A single tryptophan stands on a strand at the edge of today's binding site. The rest of the site is made of loops, which offer histidines, methionines, positively charged side chains and a proline-glycine stretch with accessible backbone. Our target is a bacterial Rieske domain-containing protein, and our binder is a nanobody. Every structure and outcome I describe comes from computation, and none has been measured.

Here is the target: MSQRIKMCQVNELPAGRVVEKRIMARRVAVFNDRGTFYAIESDCKHMKASLAAGEVAEGVVTCRWHQWKYDLRTGECLGRPGMRLRTYPVEIVDDTIILVV

And here is the starting nanobody: QVQLVESGGGLVRTGGSLRLSCAASGSISKIAFTKWYRQAPGLQREWIATIYYDGEVDYASSVEGRFTGSRENEETVYLYLNNLEPEDTAVYYCEVEDMDTPKSYWGQGTQVTVSS

The two are predicted to dock like this:
Amino acid sequence: MSQRIKMCQVNELPAGRVVEKRIMARRVAVFNDRGTFYAIESDCKHMKASLAAGEVAEGVVTCRWHQWKYDLRTGECLGRPGMRLRTYPVEIVDDTIILVV
Amino acid sequence: QVQLVESGGGLVRTGGSLRLSCAASGSISKIAFTKWYRQAPGLQREWIATIYYDGEVDYASSVEGRFTGSRENEETVYLYLNNLEPEDTAVYYCEVEDMDTPKSYWGQGTQVTVSS
């Protein structure tokens, strides 16, 4: 059975805003990229800088510290095979953004 | 200069298990990542696992649930191969990628052969 975790309301997450919460042992961030919401673990695999402070453009989040880039849909680190972030399905129910864990 | 030695390969029957190790000699950065690959004759090298410096492990879908990686210390990681099938027959390589001075080191490989 998967768990469902309320992250925030849709109106709290306009484009350019990020919500980040600790879920068990991981930080997880929800990004709004051009109206589509993506949830990924937010500790960069390099030095664990928060990707919530990163720059988002065209489905990619860029870590602020050393410019590692991650595909928001897949969590894959661009240019580094075998390095990826966990992704979480996002559902919207009654204007609430919910992660499926 | 860093040198990597894989060990633990061998011949095993279908359903069997092996433990591979990747041991580094020399100075490795604390933010080095260890990746496991395998290559069967005539095929492209396939990524199978990444063992991060903090001990987390990512797996390729082809081995998830059967293989387990772990970090013993900064110099040594293991890859436990369980429920082996003939399709797992390959030379297994470790690669250490030092992120401070983006430099890769490779071992010479260890043969795993799974008989039916």
């Amino acid at each position: 059975m998967s768990q469902r975790i309320k992250m925030c309301q849709v109106n709290e997450l306009p484009a350019g805003r990020v919500v980040e919460k600790r879920i068990m042992a991981r930080r997880v961030a929800v990004f709004n990229d051009r109206g589509t919401f993506y949830a990924i673990e937010s500790d960069c695999k390099h030095m664990k800088a928060s990707l919530a402070a990163g720059e988002v453009a065209e489905g990619v989040v860029t870590c602020r510290w050393h410019q590692w880039k991650y595909d928001l849909r897949t969590g894959e680190c661009l240019g580094r095979p075998g390095m990826r972030l966990r992704t979480y399905p996002v559902e919207i129910v009654d204007d609430t953004i919910i992660l499926v864990v | 200069q860093v040198q990597l030695v894989e060990s633990g390969g061998g011949l095993v029957r279908t359903g069997g298990s092996l433990r591979l190790s990747c041991a580094a000699s020399g100075s490795i950065s604390k933010i080095a990542f260890t990746k496991w690959y395998r290559q069967a004759p005539g095929l492209q090298r396939e990524w199978i696992a990444t063992i991060y410096y903090d001990g987390e492990v990512d797996y390729a879908s082809s081995v998830e649930g059967r293989f387990t990686g772990s970090r013993e210390n900064e110099e040594t990681v293991y890859l436990y191969l369980n429920n082996l099938e003939p399709e797992d027959t390959a030379v297994y390589y470790c690669e250490v990628e030092d992120m401070d001075t983006p430099k890769s080191y490779w071992g010479q490989g260890t043969q795993v052969t799974v008989s039916s």

I number each chain sequentially, without an antibody numbering scheme. At the start, the binder's CDR1 sets Phe33 against the target's Trp68 and Met83. In CDR2, Tyr52 lies along the target's Lys45 and Met83, while Asp54 and Glu56 pair with positive charges. From CDR3, Met99 meets the target's His46 and Trp68. Each round makes one or more replacements in the best design so far, which I call the parent.

We begin in CDR2, where D54Y, compared with the parent, is predicted to enhance affinity. The binder's Asp54 forms a salt bridge with the target's Lys48. Tyrosine instead rests against that lysine and hydrogen-bonds to the backbone of the target's Lys45. The neighbors shift too: the binder's Asp58 gains a salt bridge to Lys45, while its Glu56 and Tyr59 lose their links to the target's Arg26 and Arg84, respectively. A ring with a polar tip plausibly suits lysines, whose long stems are hydrocarbon. We carry Tyr54 forward.

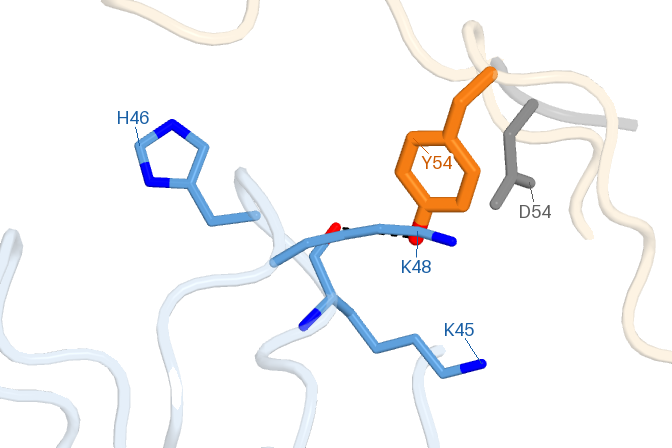
D54Y beside the target's Lys45, His46 and Lys48, with the old side chain gray, the new one orange and target residues blue. Dashes in these pictures mark polar contacts in a single prediction; the text goes by what most predictions agree on, which may be fewer bonds.

Relative to this parent, Y54F makes the predicted interaction much weaker. The model can no longer place the binder with confidence, so we have no new contacts to read. Phenylalanine lacks only the hydroxyl, which suggests that the hydrogen bond to the target's Lys45 backbone matters. Tyrosine stays.

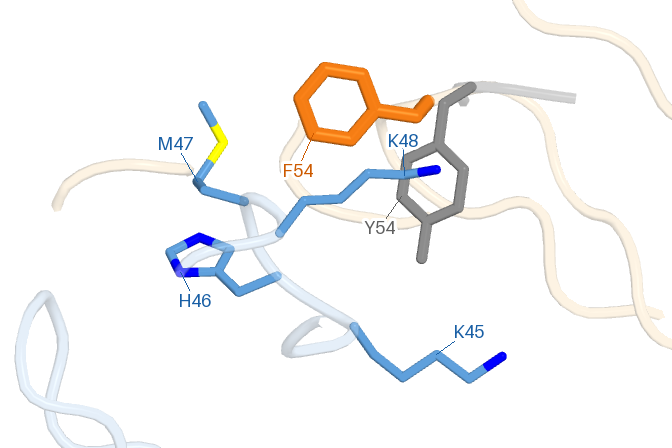
Y54F with the target's Lys45, His46, Met47 and Lys48.

Next comes A32V/P102F/S104T, and the computed effect is favorable for binding. None of the three original residues has a steady contact with the target. Now Phe102, in CDR3, nestles against the target's His46, Met47 and His66, Val32 in CDR1 grazes His46 and Met47, and Thr104 makes no lasting contact. An aromatic ring is a natural partner for histidine and methionine, but the replacements arrive together, so we cannot credit any one. All three enter the parent.

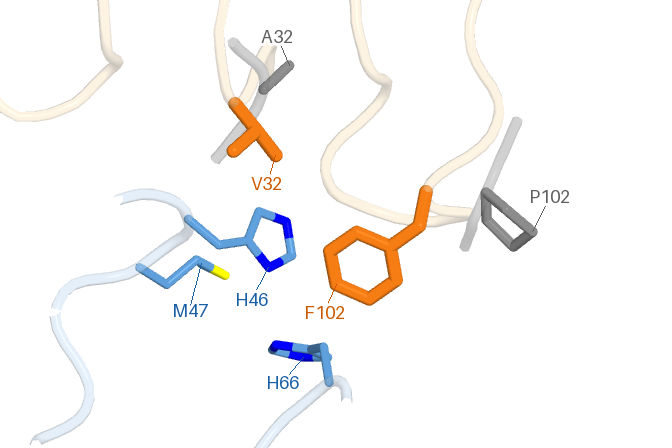
P102F and A32V near the target's His46, Met47 and His66, with the old binder laid onto the new pose.

Carrying E97I, the binder is expected to attach far less firmly. Its Glu97, in CDR3, hydrogen-bonds to the target's His46. Isoleucine cannot do that and merely brushes the target's Met83, while the binder's Glu56 ends up near a like charge, the target's Glu41. I infer that this histidine wants a polar partner here. We keep the glutamate.

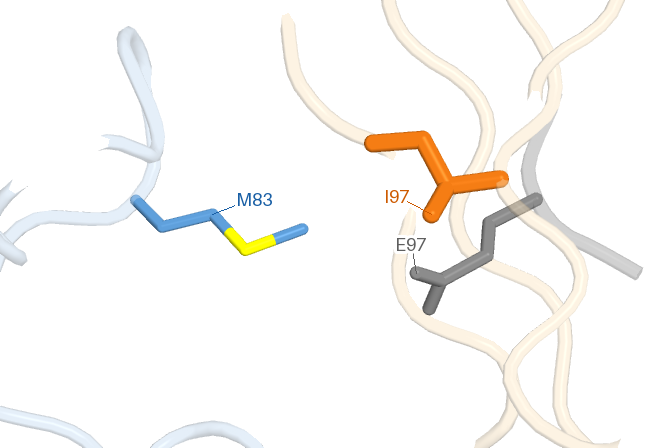
E97I near the target's Met83, with the old binder laid onto the new pose.

Binding after Y54L is predicted to be much weaker, and no reliable pose emerges. Leucine offers a nonpolar surface for the target's Lys48 but has no way to hydrogen-bond to the Lys45 backbone. Hydrophobicity alone does not seem enough, and we set it aside.

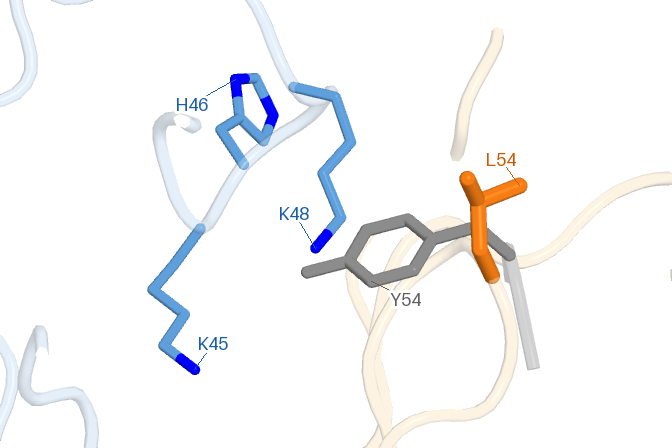
Y54L with the target's Lys45, His46 and Lys48.

Y54D, compared with the parent, is predicted to reduce affinity sharply. This restores the starting residue, yet the model now finds no convincing arrangement. Aspartate gives up both the ring against the target's Lys48 and the hydroxyl's reach to Lys45, and its charge apparently cannot compensate in this background. We hold on to tyrosine.

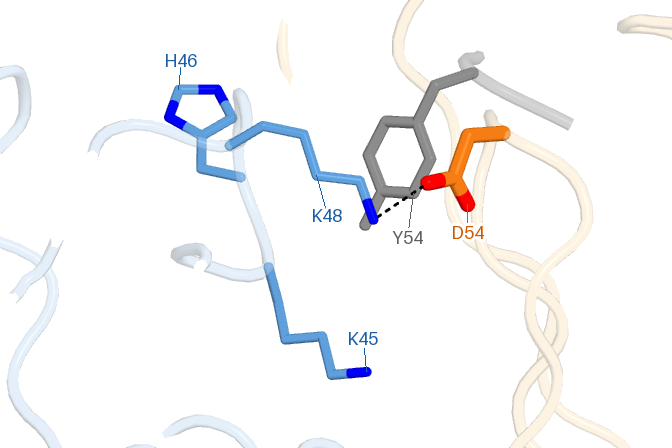
Y54D with the target's Lys45, His46 and Lys48.

Relative to the parent, D58E makes the modelled interaction weaker. The binder's Asp58 forms a salt bridge with the target's Lys45. Glutamate keeps that bridge and even adds a hydrogen bond to the backbone of the target's Arg84, so the contacts do not explain the loss. Asp58 remains.

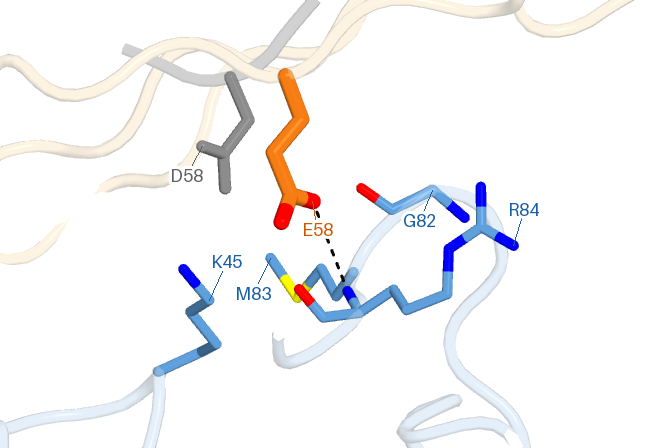
D58E with the target's Lys45, Gly82, Met83 and Arg84.

For F33L, the predicted effect is strongly unfavorable for binding. Here we return to the tryptophan: the binder's Phe33 lies against the target's Trp68 and Met83, and with leucine the pose becomes uncertain. A broad, flat ring probably covers those two side chains better than a smaller, branched group. The parent is unchanged.

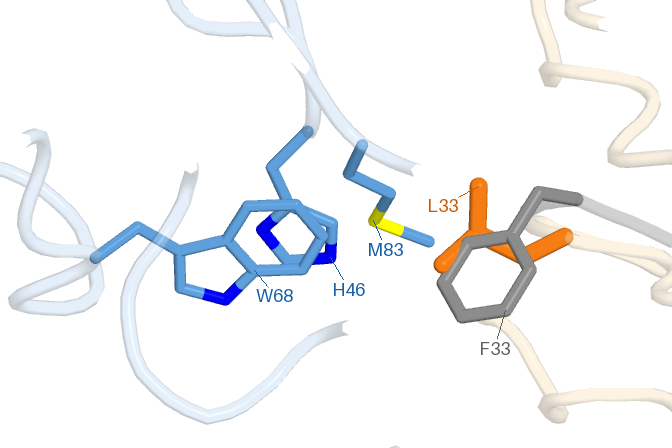
F33L with the target's His46, Trp68 and Met83.

With E56G, we expect the binder to attach far less firmly. In this parent, its Glu56 forms a salt bridge with the target's Lys48. Glycine removes the charge and makes the backbone more flexible, and either could explain why the model fails to settle on a pose. We retain Glu56.

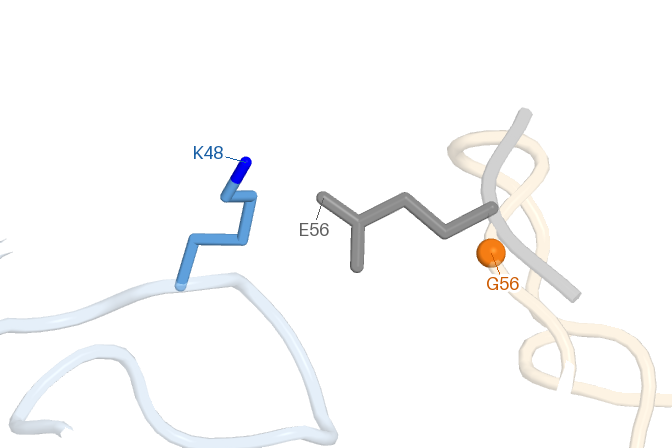
E56G with the target's Lys48.

After T50Y, computed binding is stronger. The binder's Thr50 only skims the target's Gly82 and Met83. Tyrosine spreads across Arg80, Pro81 and Met83 and hydrogen-bonds to the Pro81 backbone. The binder's framework residue Trp47 also gains packing and a backbone hydrogen bond at Pro81, and its Val32 settles against the target's Met47, while its Lys35 lets go of Pro81 and Met83. The larger ring seems to fill space along this loop. Tyr50 joins the parent.

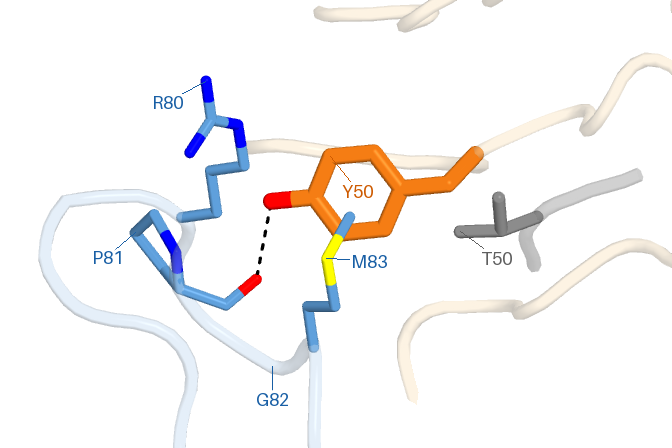
T50Y with the target's Arg80, Pro81, Gly82 and Met83.

D58A, set against the new parent, is predicted to reduce affinity greatly. Alanine cannot make the aspartate's salt bridge with the target's Lys45, and no dependable pose remains. It strips away all side-chain polarity along with the charge, so we cannot say which loss matters. We do not adopt it.

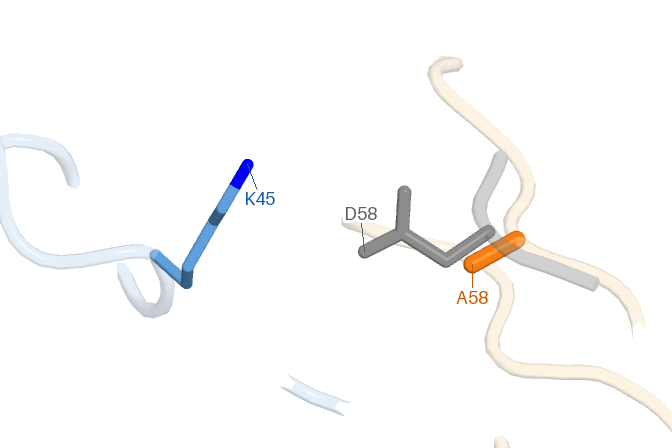
D58A with the target's Lys45.

Y53F makes the predicted interaction neither appreciably stronger nor weaker. Both rings lean on the target's Met47, so the hydroxyl appears dispensable here, in contrast to the one next door at binder position 54. With no gain, we stay with Tyr53.

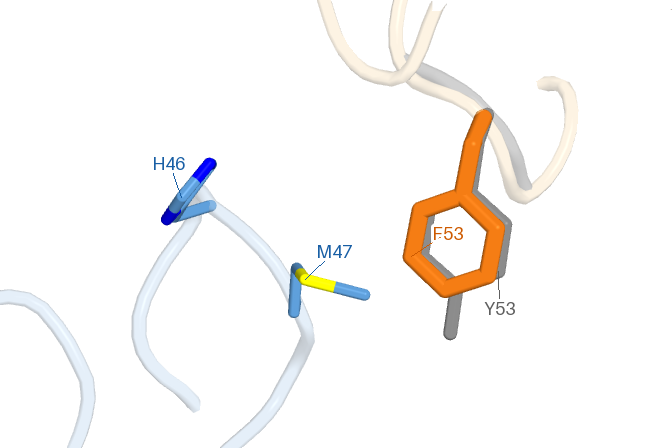
Y53F with the target's His46 and Met47.

Now take K35T, whose modelled effect is favorable for binding. Neither the binder's Lys35 in this parent nor the new threonine touches the target steadily, so direct contacts give us no explanation. Removing a long, positive side chain near a positively charged site might help, but that is conjecture. Thr35 goes forward.

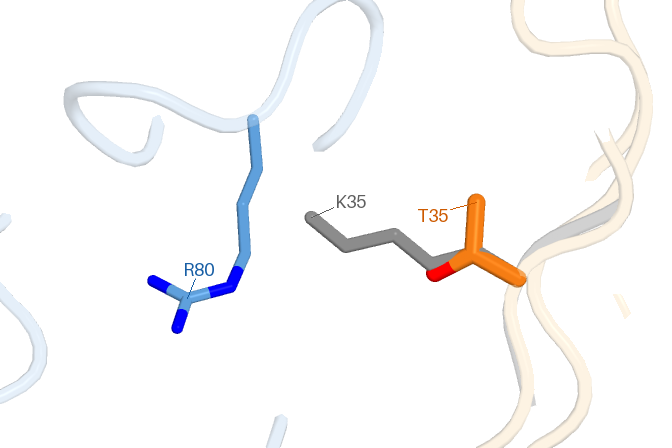
K35T with the target's Arg80.

Carrying Y50E, the binder is predicted to hold on much less firmly, and its placement becomes unreliable. Glutamate might look like a partner for the target's Arg80. But the tyrosine also covers Pro81 and Met83 and donates a hydrogen bond to the backbone, jobs for which a carboxylate is poorly suited. Tyr50 stays.

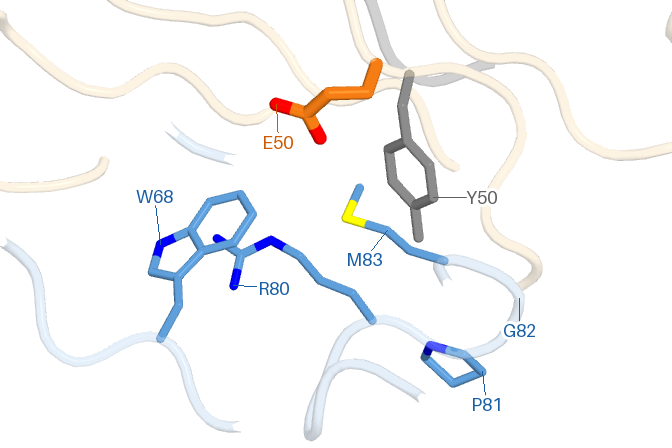
Y50E with the target's Trp68, Arg80, Pro81, Gly82 and Met83.

Binding after Y50K is also predicted to be much weaker, again without a trustworthy pose. Lysine can donate a hydrogen bond, but it lacks the flat face and would bring positive charge toward the target's Arg80. Since both charges fare badly, the lost ring is a likely common cause. We keep the parent.

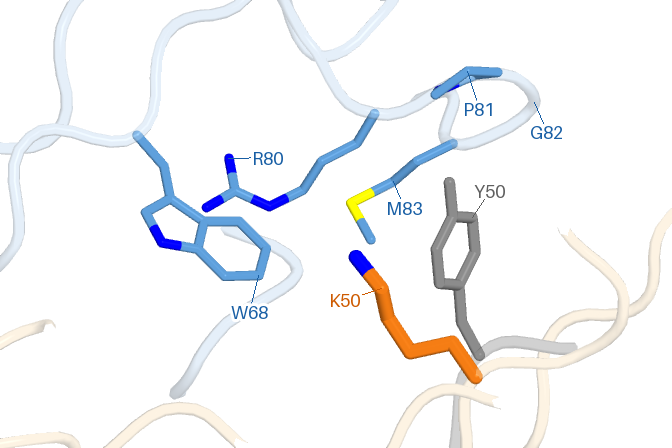
Y50K with the target's Trp68, Arg80, Pro81, Gly82 and Met83, the variant laid onto the earlier design's pose.

D58T, compared with the parent, is predicted to roughly preserve affinity. The salt bridge to the target's Lys45 disappears, and threonine just grazes the target's Gly82. So the bridge is not essential. Recalling glutamate and alanine, I suspect this position prefers a short polar side chain, though the parent has changed between those rounds. We continue with Asp58.

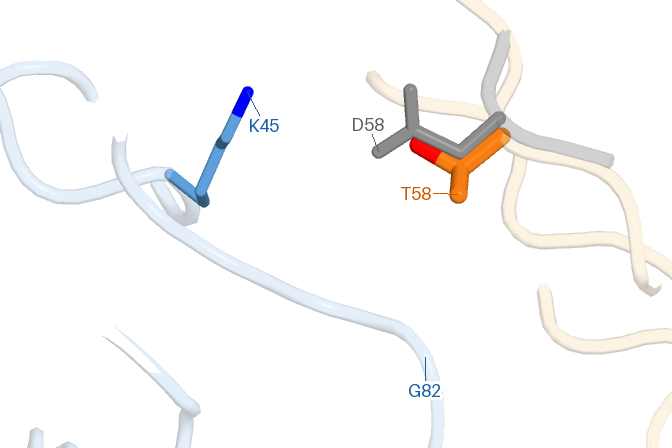
D58T with the target's Lys45 and Gly82.

Relative to the parent, F33N makes the computed interaction far weaker. Where phenylalanine sits snugly against the target's Trp68 and Met83, asparagine makes only glancing contact with Lys45, His46 and Trp68. The binder's Tyr50 also slips off the target's Arg80. Together with leucine, this points to a need for the aromatic ring, which we retain.

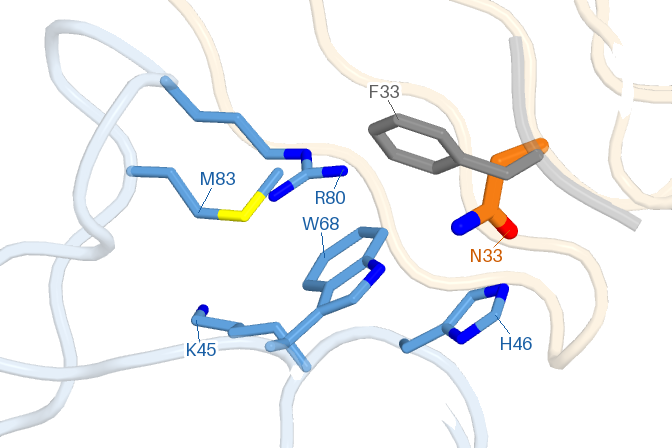
F33N with the target's Lys45, His46, Trp68, Arg80 and Met83.

For Y54H, the expected effect is unfavorable for binding. Tyrosine here lies along the target's Lys45 and Lys48 and hydrogen-bonds to the Lys45 backbone. Histidine rests against Met47 and Lys48 but loses its hold on Lys45. The setback is milder than with phenylalanine, leucine or aspartate, perhaps because a polar ring partly imitates tyrosine while lacking its reach. Tyr54 remains.

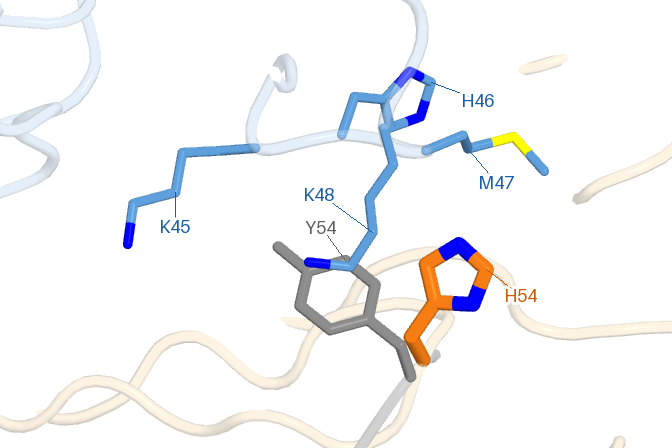
Y54H with the target's Lys45, His46, Met47 and Lys48.

With Y50F/Y53F/Y54I, the binder is predicted to attach far less firmly, and the model cannot position it reliably. The hydroxyls that reach the target's Pro81 and Lys45 backbones are both gone. Y53F alone is about neutral, and other nonpolar residues at binder position 54 fare very badly, so Y54I is a reasonable suspect. We cannot separate it from Y50F, however, and none of the three is kept.

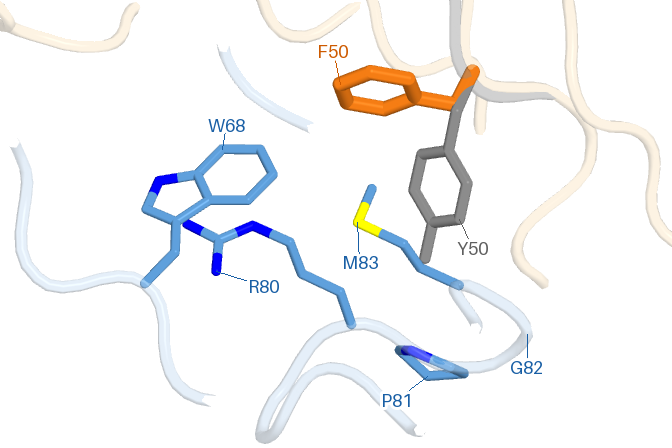
Y50F with the target's Trp68, Arg80, Pro81, Gly82 and Met83, the variant laid onto the earlier design's pose.

That leaves A32V/K35T/T50Y/D54Y/P102F/S104T as our best design. It is predicted to bind far better than the starting nanobody, and its interface is modelled with confidence.

Here is its sequence: QVQLVESGGGLVRTGGSLRLSCAASGSISKIVFTTWYRQAPGLQREWIAYIYYYGEVDYASSVEGRFTGSRENEETVYLYLNNLEPEDTAVYYCEVEDMDTFKTYWGQGTQVTVSS

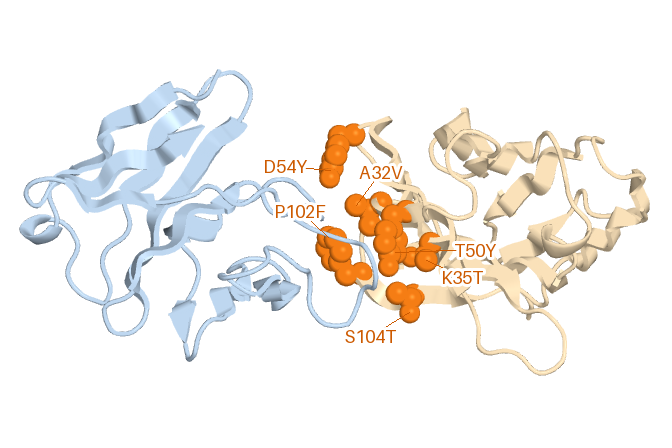
The whole final complex, with the target pale blue, the binder pale orange and side chains that differ from the start as orange spheres.

So what does this target want? The predictions favor aromatic rings spread across the site. The binder's Phe33 covers the target's Trp68 and Met83, with Tyr52 alongside on Lys45 and Met83. Tyrosines at binder positions 50 and 54 each combine packing with a backbone hydrogen bond, to the target's Pro81 and Lys45 respectively, and the framework's Trp47 adds cover over Pro81 and Gly82. Around the target's Met47, either tyrosine or phenylalanine serves at binder position 53. Val32 and Phe102 lie there too, the latter also reaching the target's His46 and His66, although their benefit is seen only jointly with Thr104.

Among the binder's polar positions, the predictions favor Glu97 facing the target's His46, a short polar residue such as aspartate or threonine at 58, and threonine over lysine at 35. They argue against giving up the ring at 33, putting a charge at 50, replacing the tyrosine at 54, cutting Glu56 back to glycine, using alanine or glutamate at 58, or making 97 hydrophobic. Above all, do not assume that this site's positive charges always call for acids: at positions 50 and 54, the models prefer a tyrosine that lies along those side chains and reaches the backbone beside them.